Mutating a minibinder against a Paenibacillus JAB domain protein

The target is a JAB domain-containing protein from Paenibacillus, or possibly one domain of it. The site is a largely helical surface, with neighboring loops and strands at its edges.

Target sequence: MESRVFITSYAYAQLVRVCRAAWPHEACGVLSAPRAPHHESIGPTDGVHPVPNASDRPEARFAFEAESWIETFYRITNNRQMIAGFYHSHPNGSPLPSGSDAAGWPGLPGAAYWIVSFSVRDRAQVKAYLPRQDASGALVFTQVSVQIT

Starting minibinder, 94 residues: MKKALKKLLDLLEKYLEPLGGDDEDVTLPFEFVDEDGKVYKGRLNLIVNKNSAKEIAEEIVKVAKKYSKDPKDYERLVIQLFMALVYYLNEKKQ

Predicted complex (target, then binder):
Amino acid sequence: MESRVFITSYAYAQLVRVCRAAWPHEACGVLSAPRAPHHESIGPTDGVHPVPNASDRPEARFAFEAESWIETFYRITNNRQMIAGFYHSHPNGSPLPSGSDAAGWPGLPGAAYWIVSFSVRDRAQVKAYLPRQDASGALVFTQVSVQIT
Amino acid sequence: MKKALKKLLDLLEKYLEPLGGDDEDVTLPFEFVDEDGKVYKGRLNLIVNKNSAKEIAEEIVKVAKKYSKDPKDYERLVIQLFMALVYYLNEKKQ
């Protein structure tokens, strides 16, 4: 079974816009979708929630500012939404997760990890990943298809 | 961190409040990635009822200290474990 993640065209545009606005710093934040009925697949991501980057090296790393992250979590769960994923940007152009990216992720199960990379400020590429453990137990990120709806 | 922890406790109390007084055993597996990228697997074992927020917070702190090397990893793991539990409780309401 091939894994896919779904995002509305509006949310996709917002994701790129908020990441571009932070350039040349790494943007980060949370993606949300409407709450799914029990046992159903999560619906398409329709919400983009920026969280301030608290890293002391924001041009190359990200860290969710703790109070804003908690407030964002609260708003999503109290607004008939659920967390669908997390995002951050790579102003250096790489679309791939790095080892330091793994340490920056909030770690909620089932969430997809999205990277918005910029080869230049005006040119973005969006990719999404699911975390998995390989045979040795190491964390790896497997790319999944992004479907805009 | 004091403001963040207070907010986490308030959030947890909100999600515990609809529960009854009867104990429920909850086991939450977790994966923590430290700042070096190393992955730890652990379990958060809790007894949950409407009055258990303080006891849950103490256990979360204990587990977070066990798996963290420094204050930044500790803070991240405390937040992660609180939110994992709140997310679990929120999903049960459906």

Every structure here is a computed model, and every outcome is predicted rather than measured.

Initially, the binder's helix 1 lies along target Glu67, Ile70, Glu71 and Tyr74, while helix 3 covers target Ala66, Trp69 and Phe73. The binder's strands reach target Ala102, Ala103 and Gln133. All mutations are in the binder, and each candidate is built from, and compared with, the best design so far.

1. Predicted engagement of the target wanes with V33L+Y87K. Binder Leu33 keeps target Ala102 but trades Ala103 for Leu139. Binder Lys87 only grazes target Phe73, where tyrosine packed, so lost aromatic contact may contribute. The starting design stays.

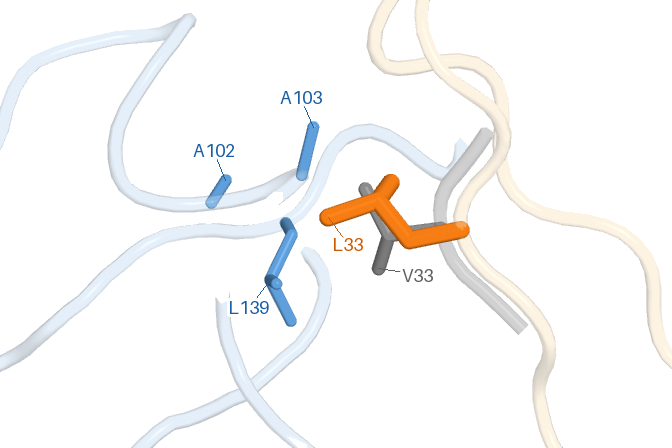
V33L, with the old side chain gray, the new one orange, and target Ala102, Ala103 and Leu139 blue. Only one of the repeated predictions is pictured each time, with dashes for its possible hydrogen bonds; the description keeps to bonds found in a majority of the models.

2. M83L+Q94N shifts modeled binding favorably. Binder Leu83 sits against target Trp69 and Phe73 as methionine did, while binder Asn94 gives up glutamine's contact with target Arg35. The less flexible leucine may suit this aromatic patch, though neither mutation is tested alone. Both carry forward.

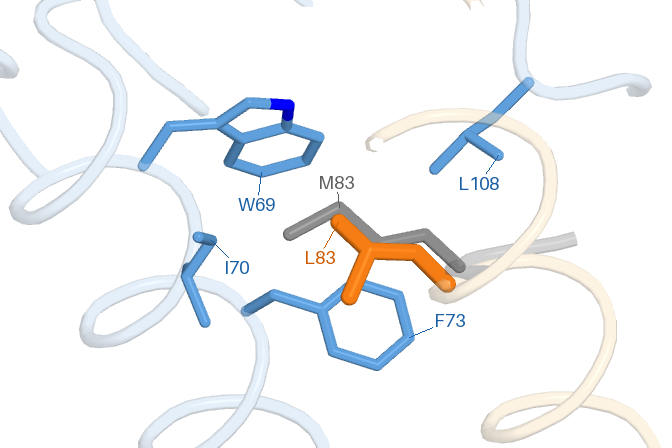
M83L beside target Trp69, Ile70, Phe73 and Leu108.

3. The K7H+I79F candidate is predicted to be a much weaker binder. Binder Lys7 had formed a salt bridge with target Glu71, and binder Ile79 had rested on target Ala66. The new complex cannot be modeled reliably, so lost charge and excess bulk are only possible causes.

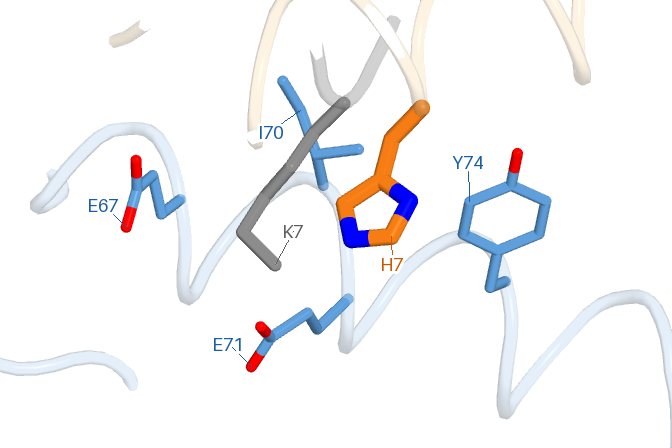
K7H with target Glu67, Ile70, Glu71 and Tyr74.

4. As for A4E+K7E, it sharply weakens computed affinity. Binder Glu4 gains packing against target Ala66 and Ile70, but binder Glu7 loses the bridge to target Glu71 and sits near target Glu67. Repulsion between like charges plausibly outweighs the added contact.

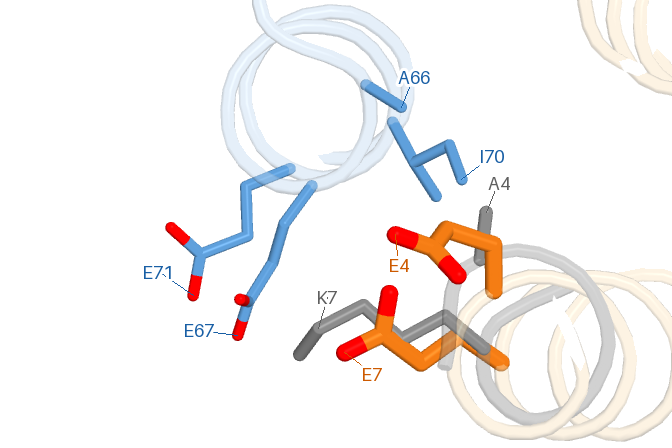
A4E+K7E near target Ala66, Glu67, Ile70 and Glu71.

5. Y15F+I79Y is expected to make a far looser binder. Binder Phe15 loses tyrosine's contact with target Tyr74. Binder Tyr79 still meets target Ala66, but its ring may fit poorly there, and binder Gln80 comes off target Gly107.

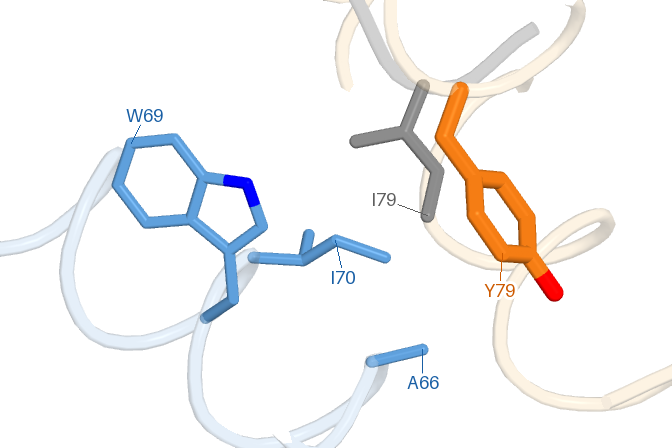
I79Y with target Ala66, Trp69 and Ile70.

6. Modeled engagement drops steeply with K7E+Y87E. Binder Glu7 still lies against target Glu67 and Ile70, without the salt bridge, and binder Glu87 only brushes target Phe73. A carboxylate probably suits neither the acidic patch nor the aromatic one.

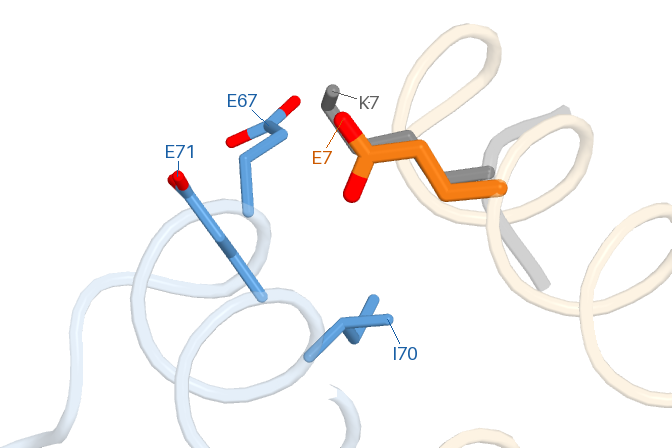
K7E beside target Glu67, Ile70 and Glu71.

7. L11I+K93Y, placed in the best design so far, improves predicted binding. Binder Ile11 keeps leucine's contact with target Tyr74, and position 93 has no stable partner before or after, so direct contacts do not explain the gain. Elsewhere, binder Asn90 and Asn94 acquire backbone hydrogen bonds with target Arg35, which may help. Both mutations are kept.

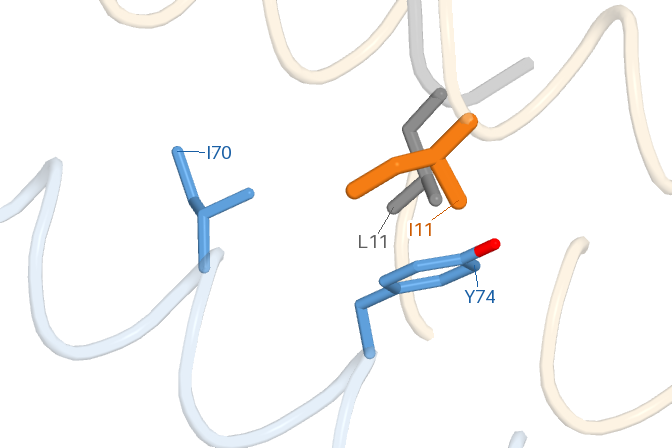
L11I with target Ile70 and Tyr74.

8. The R76W+E91S candidate is computed to bind much more weakly. Binder Arg76 had hydrogen-bonded to the backbone of target Ala103, whereas binder Glu91 was marginal. Neither replacement holds a contact, the binder shifts, and its Lys41 loses a hydrogen bond to target Gln133. The arginine may help fix the binder's position.

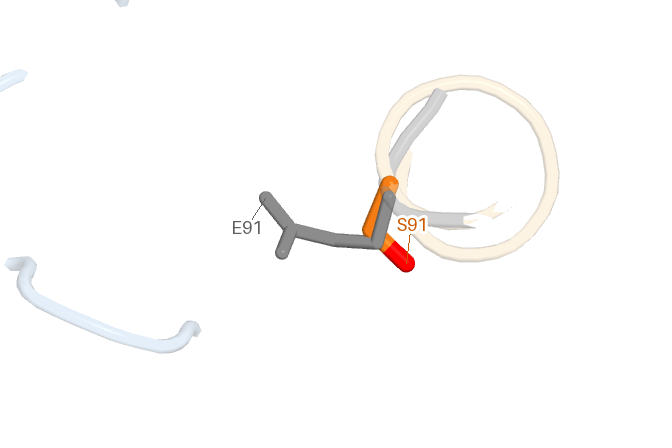
E91S, with the old binder laid onto the new pose and no target residue close enough to draw.

9. With I79V+L83V, predicted affinity falls a long way. Binder Val79 trades target Ala66 for Trp69, while binder Val83 trades target Trp69 for Leu108. The smaller valines may fill this surface less well, and valine is also less favorable in a helix than leucine.

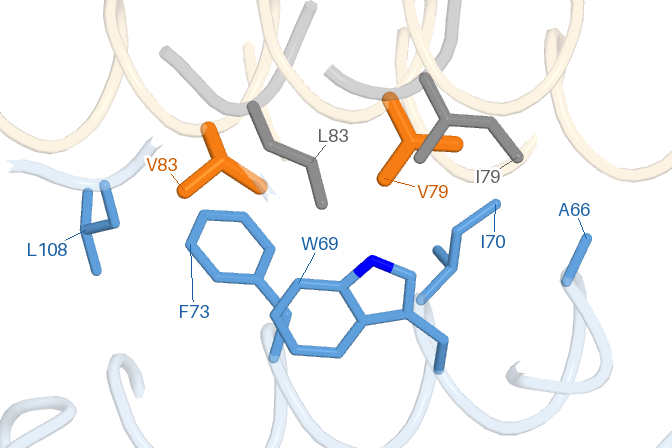
I79V+L83V with target Ala66, Trp69, Ile70, Phe73 and Leu108.

10. Y15W+E35Q is expected to loosen binding. Binder Tyr15 had packed against target Tyr74 and hydrogen-bonded to target Thr77, and tryptophan does neither. Binder position 35 stays peripheral, so the loss at 15 seems the likelier cause.

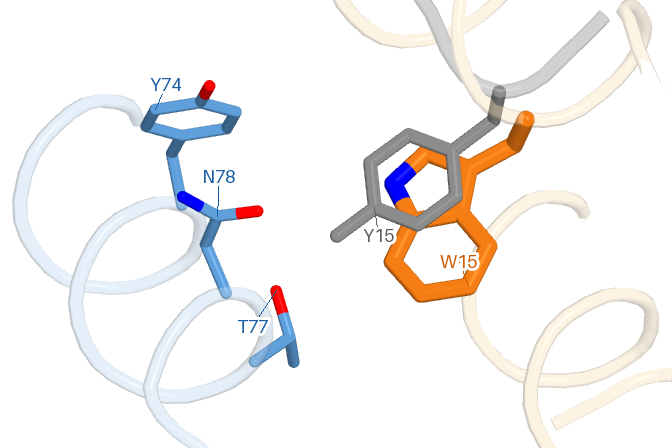
Y15W near target Tyr74, Thr77 and Asn78.

11. Computed engagement falls sharply with L8Y+K14P. Binder Leu8 and Lys14 had rested on target Ile70 and Tyr74, respectively, and no trustworthy placement emerges for the candidate. Proline could disrupt helix 1, and tyrosine could crowd position 8.

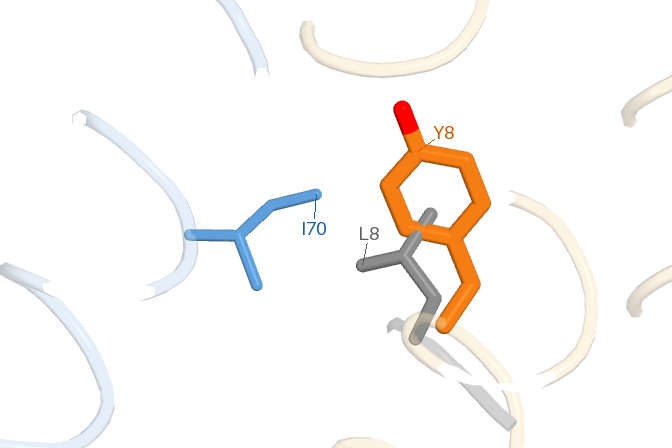
L8Y with target Ile70.

12. Y15M+E31Q shifts predicted binding unfavorably. Binder Gln31 turns a glancing contact with target Gln133 into packing and a hydrogen bond, but binder Met15 lets go of target Tyr74 and Thr77. The backbone bonds with target Arg35 also disappear, and the losses apparently dominate.

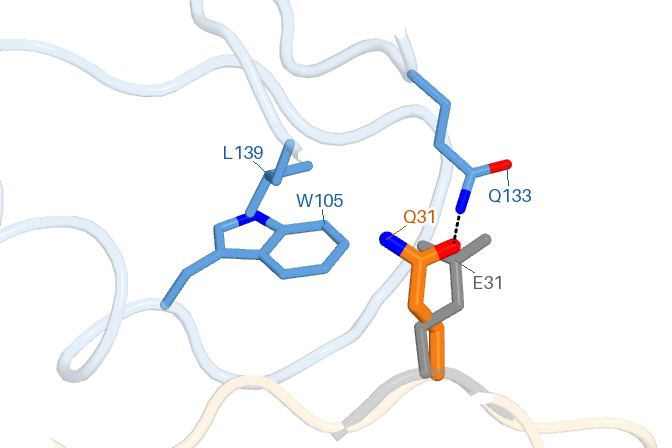
E31Q beside target Trp105, Gln133 and Leu139.

13. The L8Q+Y15V candidate is modeled as a far weaker binder. Binder Gln8 still meets target Ile70, now pairing a polar group with a nonpolar one, and binder Val15 loses target Tyr74 and Thr77. Both changes may unsettle helix 1. The binder shifts, shedding strand contacts with target Gln133 and Leu139.

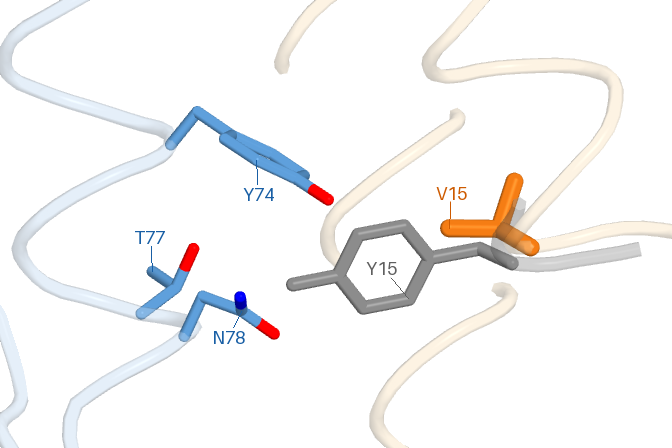
Y15V with target Tyr74, Thr77 and Asn78.

14. Regarding N90K+N94D, predicted affinity weakens. Both binder positions lose their backbone hydrogen bonds with target Arg35. Binder Lys90 instead packs against target Thr77 and bonds to its backbone, while binder Tyr15 switches its hydrogen bond to target Asn78. The new arrangement seemingly does not compensate.

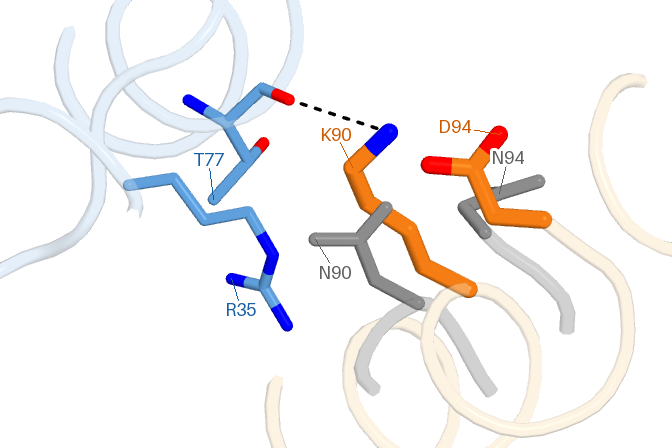
N90K+N94D near target Arg35 and Thr77.

15. K3Q+I79L is expected to make binding much looser. Binder Gln3 loses lysine's contact with target Glu67, and binder Leu79 moves from target Ala66 to Trp69. The binder shifts, and its Tyr15 leaves target Tyr74 and Thr77. Leucine matches isoleucine in size, so branching may matter, as may the lost positive charge.

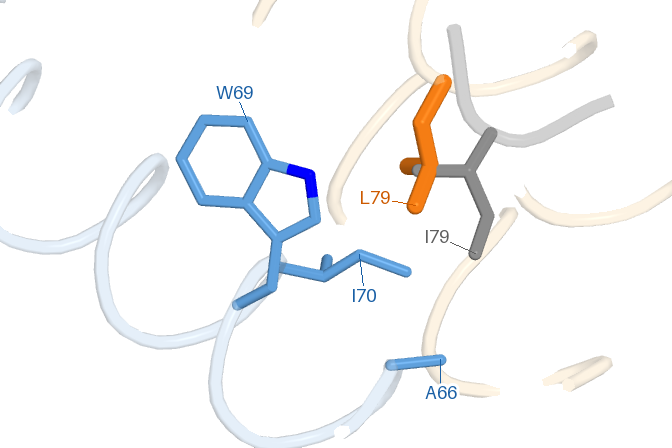
I79L beside target Ala66, Trp69 and Ile70.

16. Predicted engagement declines with N90L+E91D. Binder Leu90 settles against target Thr77, and binder Asp91 drops contacts that were already faint. The backbone bonds with target Arg35 vanish again, suggesting that this packing is a poor substitute.

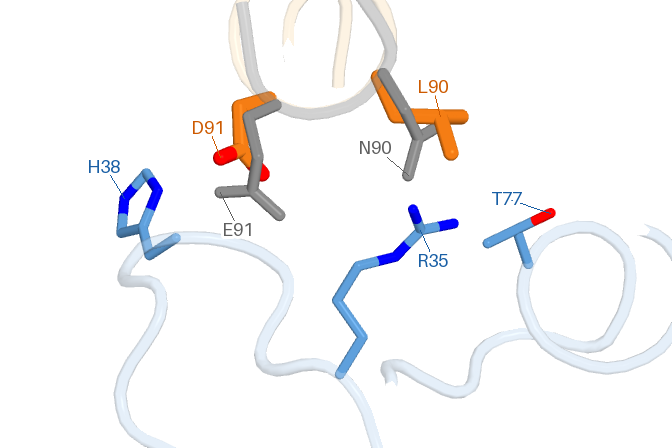
N90L+E91D with target Arg35, His38 and Thr77.

17. K7L+E75M moves modeled binding in the weaker direction. Binder Leu7 packs against target Ile70, Glu71 and Tyr74 but cannot form the salt bridge, while binder Met75 remains marginal. Helix 1 gains nonpolar contacts, yet its Lys3 and Tyr15 lose their partners, apparently a poor exchange.

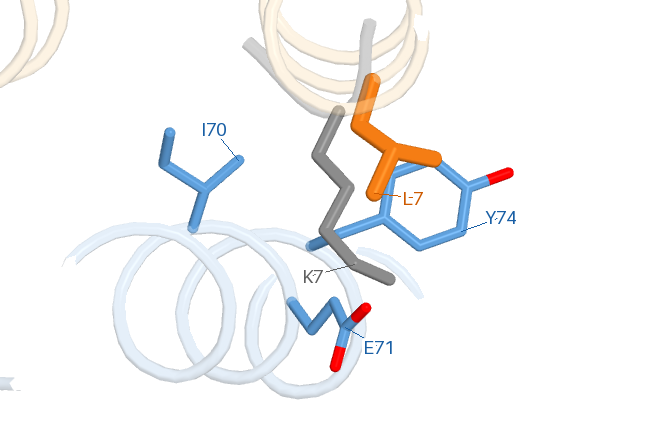
K7L with target Ile70, Glu71 and Tyr74, the old binder laid onto the new pose.

18. The D34Y+Y87L candidate is predicted to be the stronger binder. Binder Tyr87 had come to only skim target Phe73 and Met82, whereas leucine packs against target Phe73 and Leu108. Binder Leu83 now reaches target Leu108 too. Position 34 still only grazes target Ala103, so better nonpolar packing along helix 3 is the likelier explanation. Both mutations are kept.

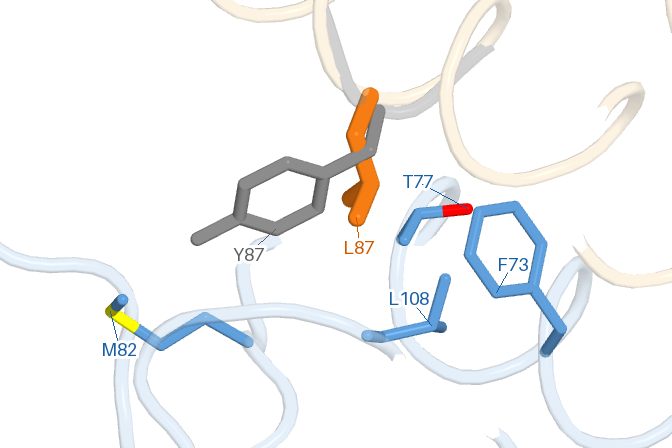
Y87L beside target Phe73, Thr77, Met82 and Leu108.

Candidate 18 is the best design overall. It carries L11I+D34Y+M83L+Y87L+K93Y+Q94N and is predicted to bind far better than the starting design, with a confidently modeled interface.

Final sequence: MKKALKKLLDILEKYLEPLGGDDEDVTLPFEFVYEDGKVYKGRLNLIVNKNSAKEIAEEIVKVAKKYSKDPKDYERLVIQLFLALVLYLNEKYN

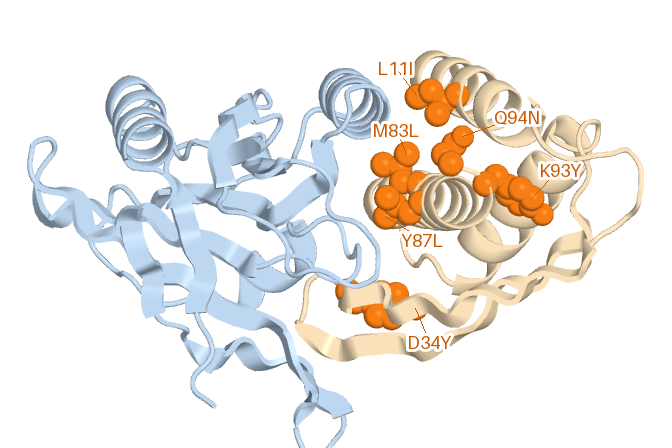
The final complex, with the target pale blue, the binder pale orange, and side chains that differ from the start as orange spheres.

So what does this target want from a binder? Mutations come in pairs throughout, so preferences at single positions are inferences. On helix 3, the predictions favor closely fitted aliphatic side chains: binder Ile79 against target Ala66 and Ile70, and binder Leu83, Val86 and Leu87 over the patch formed by target Trp69, Phe73 and Leu108. On helix 1, they favor nonpolar Leu8 and Ile11 against target Ile70 and Tyr74, a positive Lys7 facing target Glu71, and Tyr15, which offers a ring to target Tyr74 and a hydrogen bond to target Thr77.

Around that core, the predictions favor keeping polar links from binder Arg76 to the backbone of target Ala103, from binder Lys41 to target Gln133, and from binder Asn90 to target Arg35. They argue against acidic residues facing target Glu67 and Glu71, charge at binder position 87, and proline in helix 1. Take particular care with binder Lys7, Tyr15 and Ile79: every candidate replacing one of them is predicted to bind more weakly, even when the substitution looks conservative.